Designing a minibinder against a DUF4384 domain-containing protein

The surface this binder covers is made of strands and loops, with two tryptophans and several aliphatic side chains lying among lysines and small polar residues. It belongs to the target, a DUF4384 domain-containing protein from Bacteroidales, and the sequence here may be a single domain of that protein.

Target sequence: MSFTTVNADDDVKVVISTSKSTNYVLYPAITGVFLKLDTRDGTIQAIVPSNPKKNRVLNAEPLALDKKPGRFEMYPTDSSWVWVLFDSETGNLWNVNWNAKSIVLSKIPVTEAAY

Starting binder, a helical protein of 77 residues: MSLREELREFFGEGEAAEVFKKVEKNERLRNEFERLLKKYGMSVEEFKRVFDKAMDGGNPENLPKELFDFGLRVYFA

Co-folded model of the target and the binder:
Amino acid sequence: MSFTTVNADDDVKVVISTSKSTNYVLYPAITGVFLKLDTRDGTIQAIVPSNPKKNRVLNAEPLALDKKPGRFEMYPTDSSWVWVLFDSETGNLWNVNWNAKSIVLSKIPVTEAAY
Amino acid sequence: MSLREELREFFGEGEAAEVFKKVEKNERLRNEFERLLKKYGMSVEEFKRVFDKAMDGGNPENLPKELFDFGLRVYFA
Repeated sequence: MSFTTVNADDDVKVVISTSKSTNYVLYPAITGVFLKLDTRDGTIQAIVPSNPKKNRVLNAEPLALDKKPGRFEMYPTDSSWVWVLFDSETGNLWNVNWNAKSIVLSKIPVTEAAY
Repeated sequence: MSLREELREFFGEGEAAEVFKKVEKNERLRNEFERLLKKYGMSVEEFKRVFDKAMDGGNPENLPKELFDFGLRVYFA
């Protein structure tokens, strides 16, 4: 390690790291298209690096007032068009149909389990 | 009628028009598209109809996966 920590005791450690805060995550959706998630509030954009004119806001409305990094996550499905957005604080789920023209985000109903 | 002439007939509207314009200008893409259309027995007009529907939220399984992936790759290029 080429970096020297300045340490009055155990309180301060400085590490050069490739890991970053998870405010945003970039998911590969299909060839040439990424989904950019703000993990704090569930807002989403489709990003096309080779043709930015096709960038598209999929969800601009924050889904959370208590914006914690890493709160929202996305998971692919078998469909090229559909991801699942997950709010780790409430357990809420949405289908994200990122290529749809009219209804991009639709909440997945929670069915109460019978015990 | 050549593939280029067929593609030009459909430049006017729909998401497939963007694909067709790019394919019309690029010989390698034309060769690949022609091969795929023949492989799956699909006309340019049928491809347009199904691709436009899929891009408008429809079920992409109405296109063979290889053709749909080709269309997407070109559309987003």

All structures and changes in binding described here are computed predictions, and none has been checked by experiment.

At the start, binder F76 rests against target V33, V48, K54 and W98, while binder M55, P60, F68 and L72 gather around target W81. Binder E15 and E18 form salt bridges with target K101 and K54, respectively. Each round mutates the template, meaning the best design so far.

1. E15->D and F68->V are made together. Binder E15, in helix 2, lies along target K101 and pairs with its charge, and binder F68, in helix 5, leans on target W81. Predicted binding is essentially unchanged, and the template stays. D15 keeps the salt bridge but loses the packing, V68 still meets target W81, and binder F51 and A54 now reach that ring too. These neighbours may compensate for the smaller side chains.

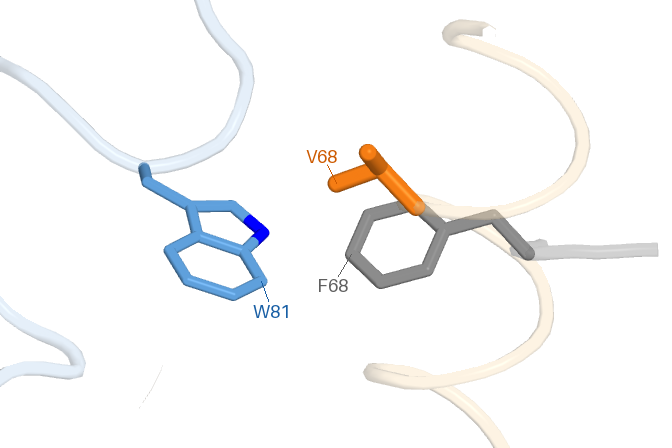
Binder F68->V beside target W81, with the old side chain in gray, the new one in orange and the target residue in blue. Throughout, dashed lines are the polar contacts of just the one model drawn; the text counts only contacts that most of the models share.

2. Y75->S replaces a helix 5 tyrosine that lies against target K54 and hydrogen bonds to it. Predicted affinity is lower, so the tyrosine is kept. The variant cannot be placed reliably on the target, leaving its contacts unknown. Serine retains a hydroxyl, but without the ring it probably lacks the reach and packing surface of tyrosine.

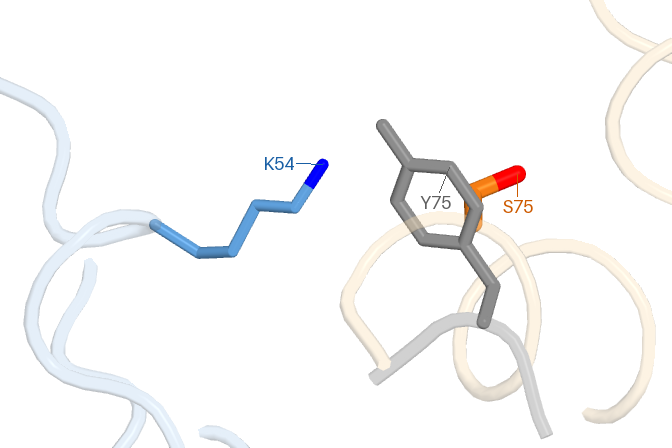
Binder Y75->S, shown with target K54.

3. E61->K reverses the charge of a binder loop residue that has no consistent contact with the target. Predicted affinity stays about level, and the mutation is not adopted. The lysine finds no lasting partner either, which suggests that charge matters little at this position.

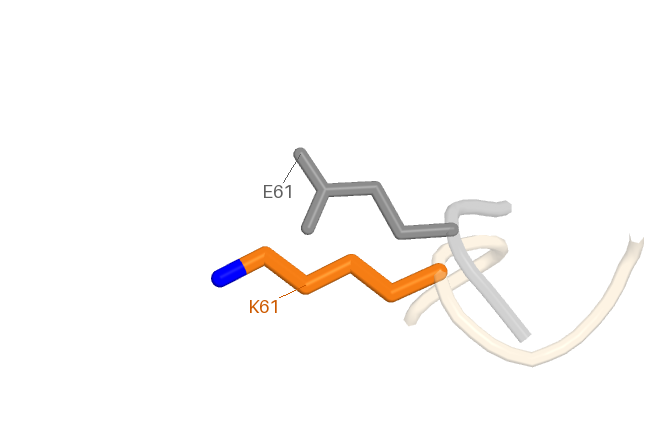
Binder E61->K, with the old binder overlaid on the new pose and no target residue near enough to draw.

4. E18->Y changes the helix 2 glutamate that forms a salt bridge with target K54. The mutation is predicted to diminish binding and is dropped. No dependable bound structure emerges, but a neutral tyrosine cannot balance the charge of a lysine, so loss of the ion pair is a plausible cause.

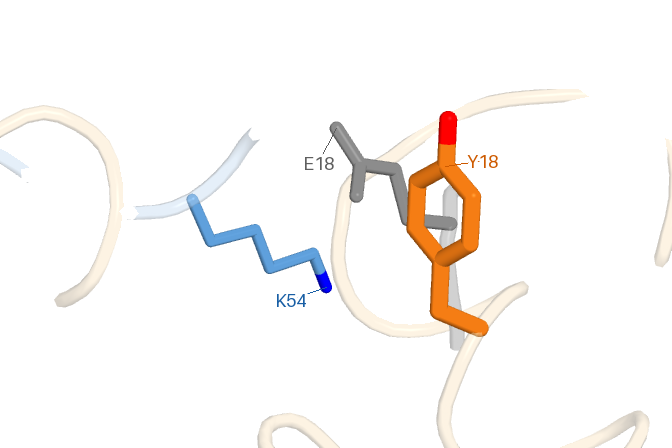
Binder E18->Y, shown with target K54.

5. G58->E is combined with F68->M. Binder G58, in a loop, only grazes target W81, whereas F68 packs against it. Predicted affinity is much higher, and this variant becomes the template. M68 keeps the contact with target W81, and E58 just brushes target N97. A flexible methionine may fit the indole ring better than a rigid phenylalanine does, and replacing glycine may steady the loop. Neither mutation is tested alone, so the credit belongs to the pair.

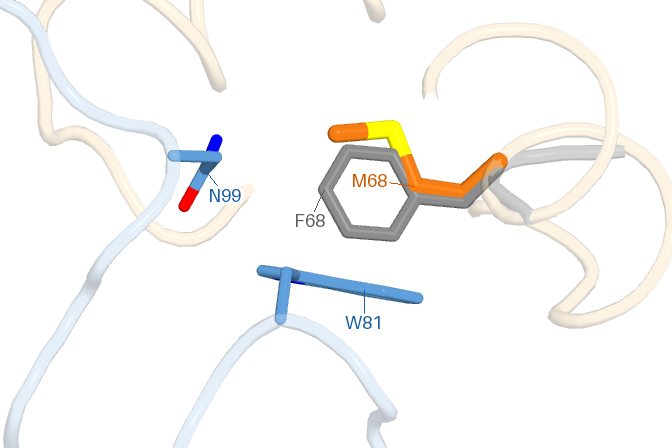
Binder F68->M near target W81 and N99, with the old binder overlaid on the new pose.

6. Y75->W enlarges a binder residue that now makes only glancing contact with target K54. Predicted binding is sharply reduced, and Y75 stays. The tryptophan packs against target K54 and forms a backbone hydrogen bond with it, but binder A54 loses its backbone hydrogen bond to target N99, and binder L72 leaves target W81. The larger ring may gain local contact by shifting the rest of the interface. With round 2, this suggests that tyrosine is near the preferred size.

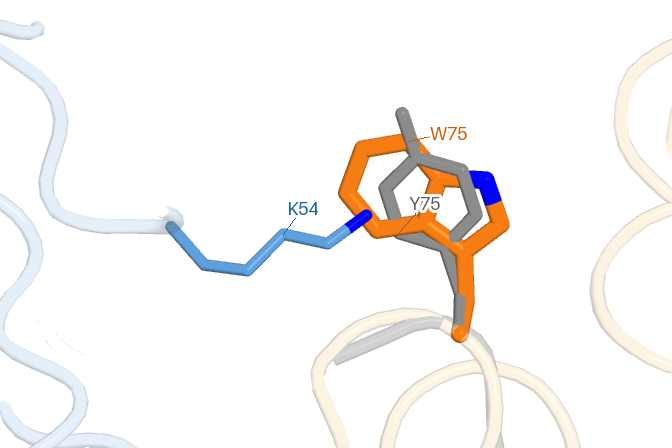
Binder Y75->W, shown with target K54.

7. F76->L alters the helix 5 residue that nestles among target V33, V48, K54 and W98 and makes a backbone hydrogen bond to target N51. Predicted affinity is far lower, so the template is retained. The modelled complex is too uncertain to read contacts from. Leucine is hydrophobic too, but it is smaller and has no flat face, so it probably fills this site less well.

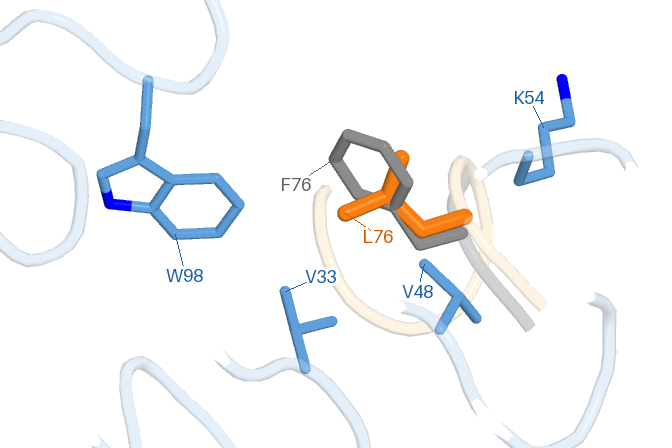
Binder F76->L among target V33, V48, K54 and W98.

8. E15->W comes with M55->I. Binder E15 packs and pairs with target K101, while M55, in helix 4, rests on target N99 and shares a main-chain hydrogen bond with target K101. The pair is predicted to diminish binding greatly and is discarded. There is no trustworthy pose to inspect. Tryptophan removes the charge that aspartate preserved in round 1, and beta-branched isoleucine may disturb the helix where its backbone meets the target. Either or both could be responsible.

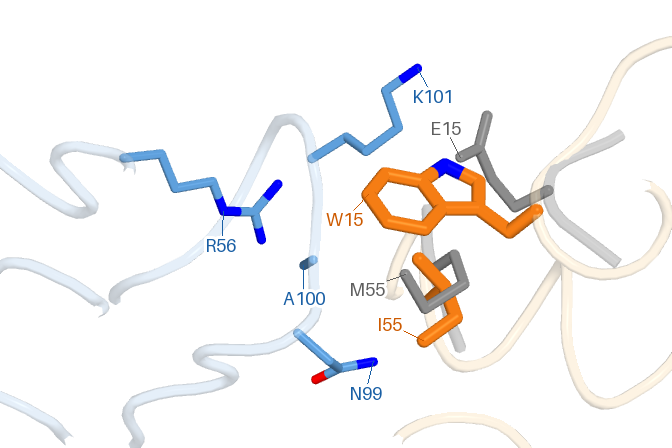
Binder M55->I and E15->W near target R56, N99, A100 and K101, with the variant overlaid on the earlier design's pose.

9. E58->D and M68->L shorten two binder side chains, the first lightly touching target N97 and the second lying against target W81. Predicted binding is greatly reduced, and the template keeps E58 and M68. Neither new residue holds a contact with the target, although binder M55 now meets target W81. Leucine may be unable to follow methionine's path to the ring. Length alone is an unlikely explanation, since valine reached it in round 1, and D58 may share the blame.

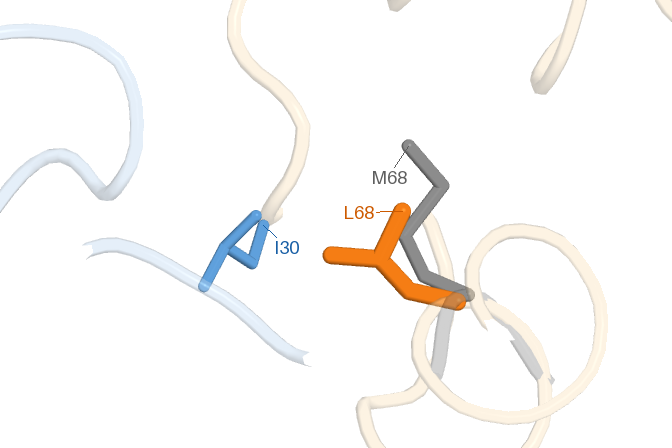
Binder M68->L near target I30, with the old binder overlaid on the new pose.

10. M68->S and F76->E make two binder positions polar. M68 touches target W81, and F76 occupies the site formed by target V33, V48, K54 and W98. Predicted affinity is lower, and neither mutation is kept. S68 hydrogen bonds to target W81. E76 still touches target V33 and W98, and adds a salt bridge to target R56 and a hydrogen bond to target N99. Binder F51 and A54 gain contact with target W81, but A54 loses its backbone bond to target N99, and binder K22 approaches the like charge of target K54. The new polar bonds probably repay only part of the lost packing, which could explain why the drop is milder than in round 7.

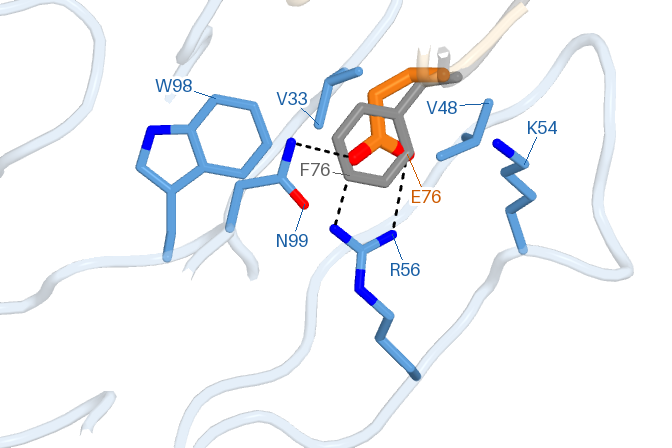
Binder F76->E among target V33, V48, K54, R56, W98 and N99.

11. L63->K puts a charge on a binder loop residue that lies against target W81 in the template. The result is a much lower predicted affinity, and L63 remains. The lysine makes no lasting target contact, while binder F51, A54 and M55 come up against target W81. Lysine probably prefers water to this nonpolar cluster, and the rearranged contacts appear not to replace the leucine.

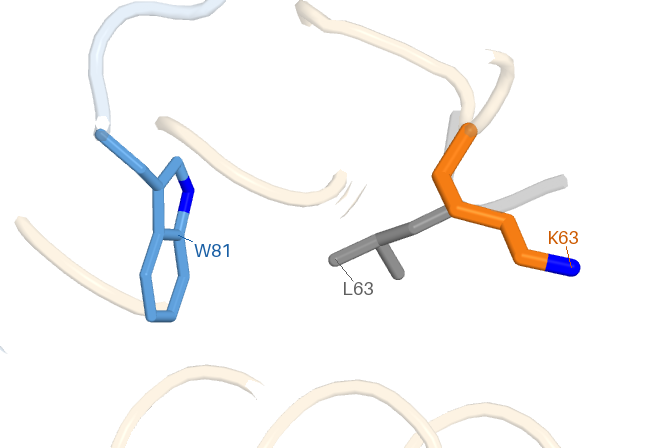
Binder L63->K, shown with target W81.

12. N59->D turns an amide into a carboxylate at a binder loop position that only skims target W81. Predicted binding is improved, and D59 joins the template. The aspartate has no regular partner on the target, so direct contacts do not explain the gain. It may stabilize the loop or be attracted from a distance by the basic residues of the site.

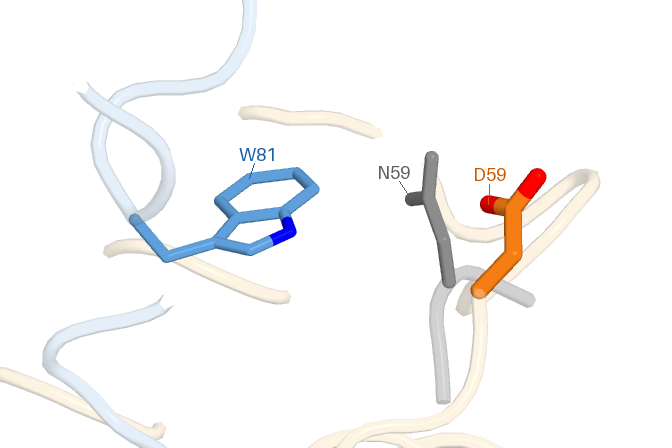
Binder N59->D, shown with target W81.

13. D69->E adds one methylene to a helix 5 residue that hydrogen bonds to target S80. This is predicted to boost binding, and E69 is carried forward. The bond to target S80 persists, and binder K65 gains a hydrogen bond to the backbone of target D78. The longer side chain may reach the serine more comfortably and let the helix settle against this target loop.

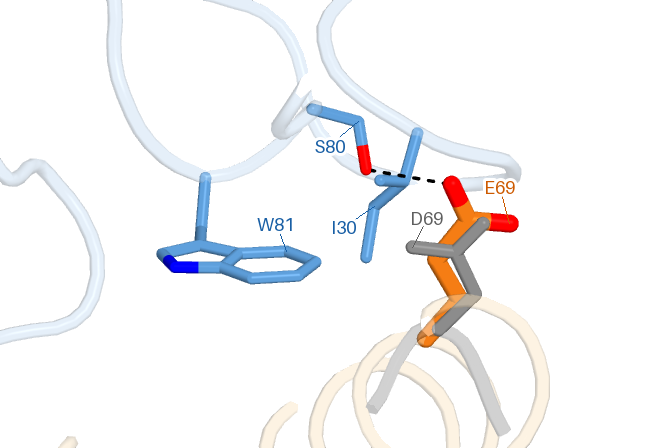
Binder D69->E near target I30, S80 and W81.

14. A54->S is paired with R73->L. Binder A54, in helix 4, makes a backbone hydrogen bond to target N99, and R73, in helix 5, lies against target T31. Predicted binding is strongly reduced, so both are left out. S54 keeps the backbone bond, L73 touches target I30 as well as T31, and binder E69 adds packing against target S80. These contacts do not account for the loss, and the effects of the two mutations cannot be separated.

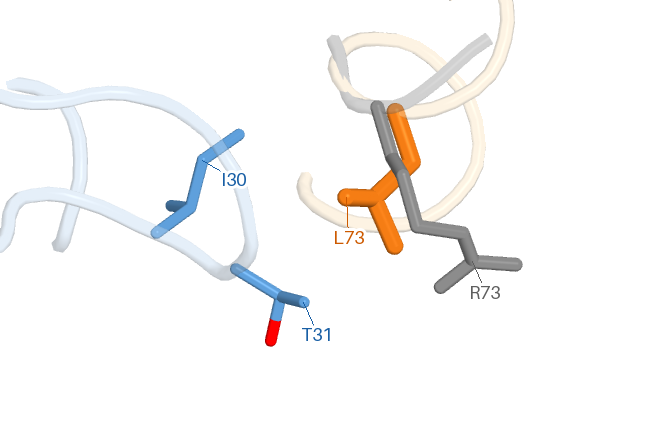
Binder R73->L, shown with target I30 and T31.

15. K21->R exchanges one basic residue for another at a helix 2 position with no persistent target contact. Predicted binding is effectively unchanged, and the template keeps K21. Arginine does not engage the target either, and conserving the charge probably leaves its surroundings much as they were.

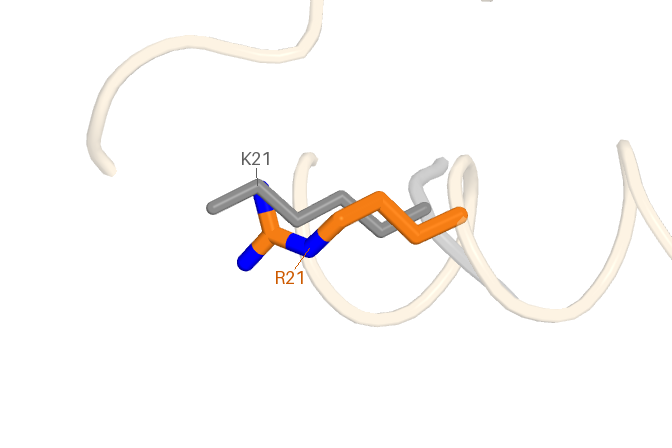
Binder K21->R, with no target residue near enough to draw.

16. E69->S replaces the binder glutamate that hydrogen bonds to target S80. Predicted affinity is far lower, and E69 is retained. The variant has no reliable modelled position on the target. Since aspartate and glutamate both make the bond, serine probably lacks the reach, the negative charge or both.

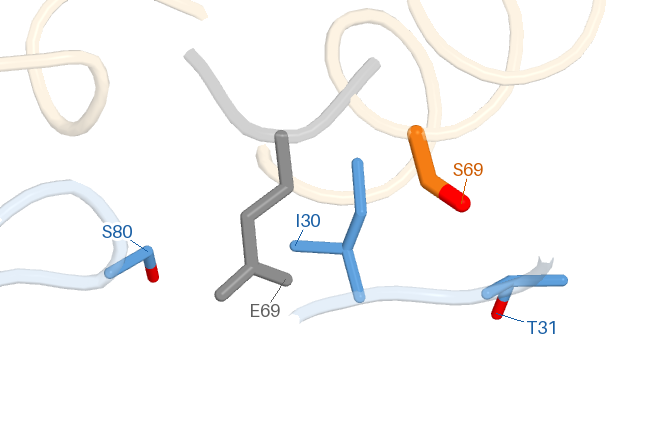
Binder E69->S near target I30, T31 and S80.

The best design overall is the template from round 13. It carries G58->E, N59->D, F68->M and D69->E, and its predicted affinity is much higher than that of the starting binder, with a confidently modelled interface.

Final sequence: MSLREELREFFGEGEAAEVFKKVEKNERLRNEFERLLKKYGMSVEEFKRVFDKAMDGEDPENLPKELMEFGLRVYFA

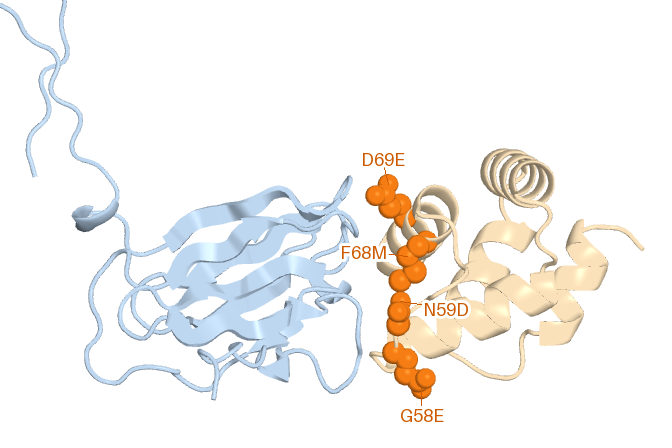
The whole final complex, with the target in pale blue, the binder in pale orange and the side chains that differ from the start as orange spheres.

The predictions favor a binder that covers two nonpolar patches on this target. One, formed by target V33, V48 and W98 with the stems of K54 and R56, takes phenylalanine at binder position 76. The other centres on target W81, which meets binder P60, M68 and L72, and leucine is preferred to lysine at nearby binder position 63. Methionine at 68 is supported together with glutamate at 58, and their separate contributions are unknown.

Around these patches, the predictions favor acidic binder residues: E15 facing target K101, E18 facing target K54, and E69, in preference to aspartate, facing target S80. Aspartate at binder position 59 helps without direct contact. Backbone hydrogen bonds complete the modelled interface, joining binder A54 and M55 to target N99 and K101, and binder F76 and A77 to target N51, while binder K65 bonds to the backbone of target D78.

The changes to avoid, by these predictions, are removing the acids that face the target, giving up the ring at binder position 76, placing a lysine in the cluster around target W81, and making binder Y75 much smaller or larger. Binder positions 21 and 61 tolerate the substitutions tried. Extra contacts alone are a poor guide, since several variants gain them and still have lower predicted affinity.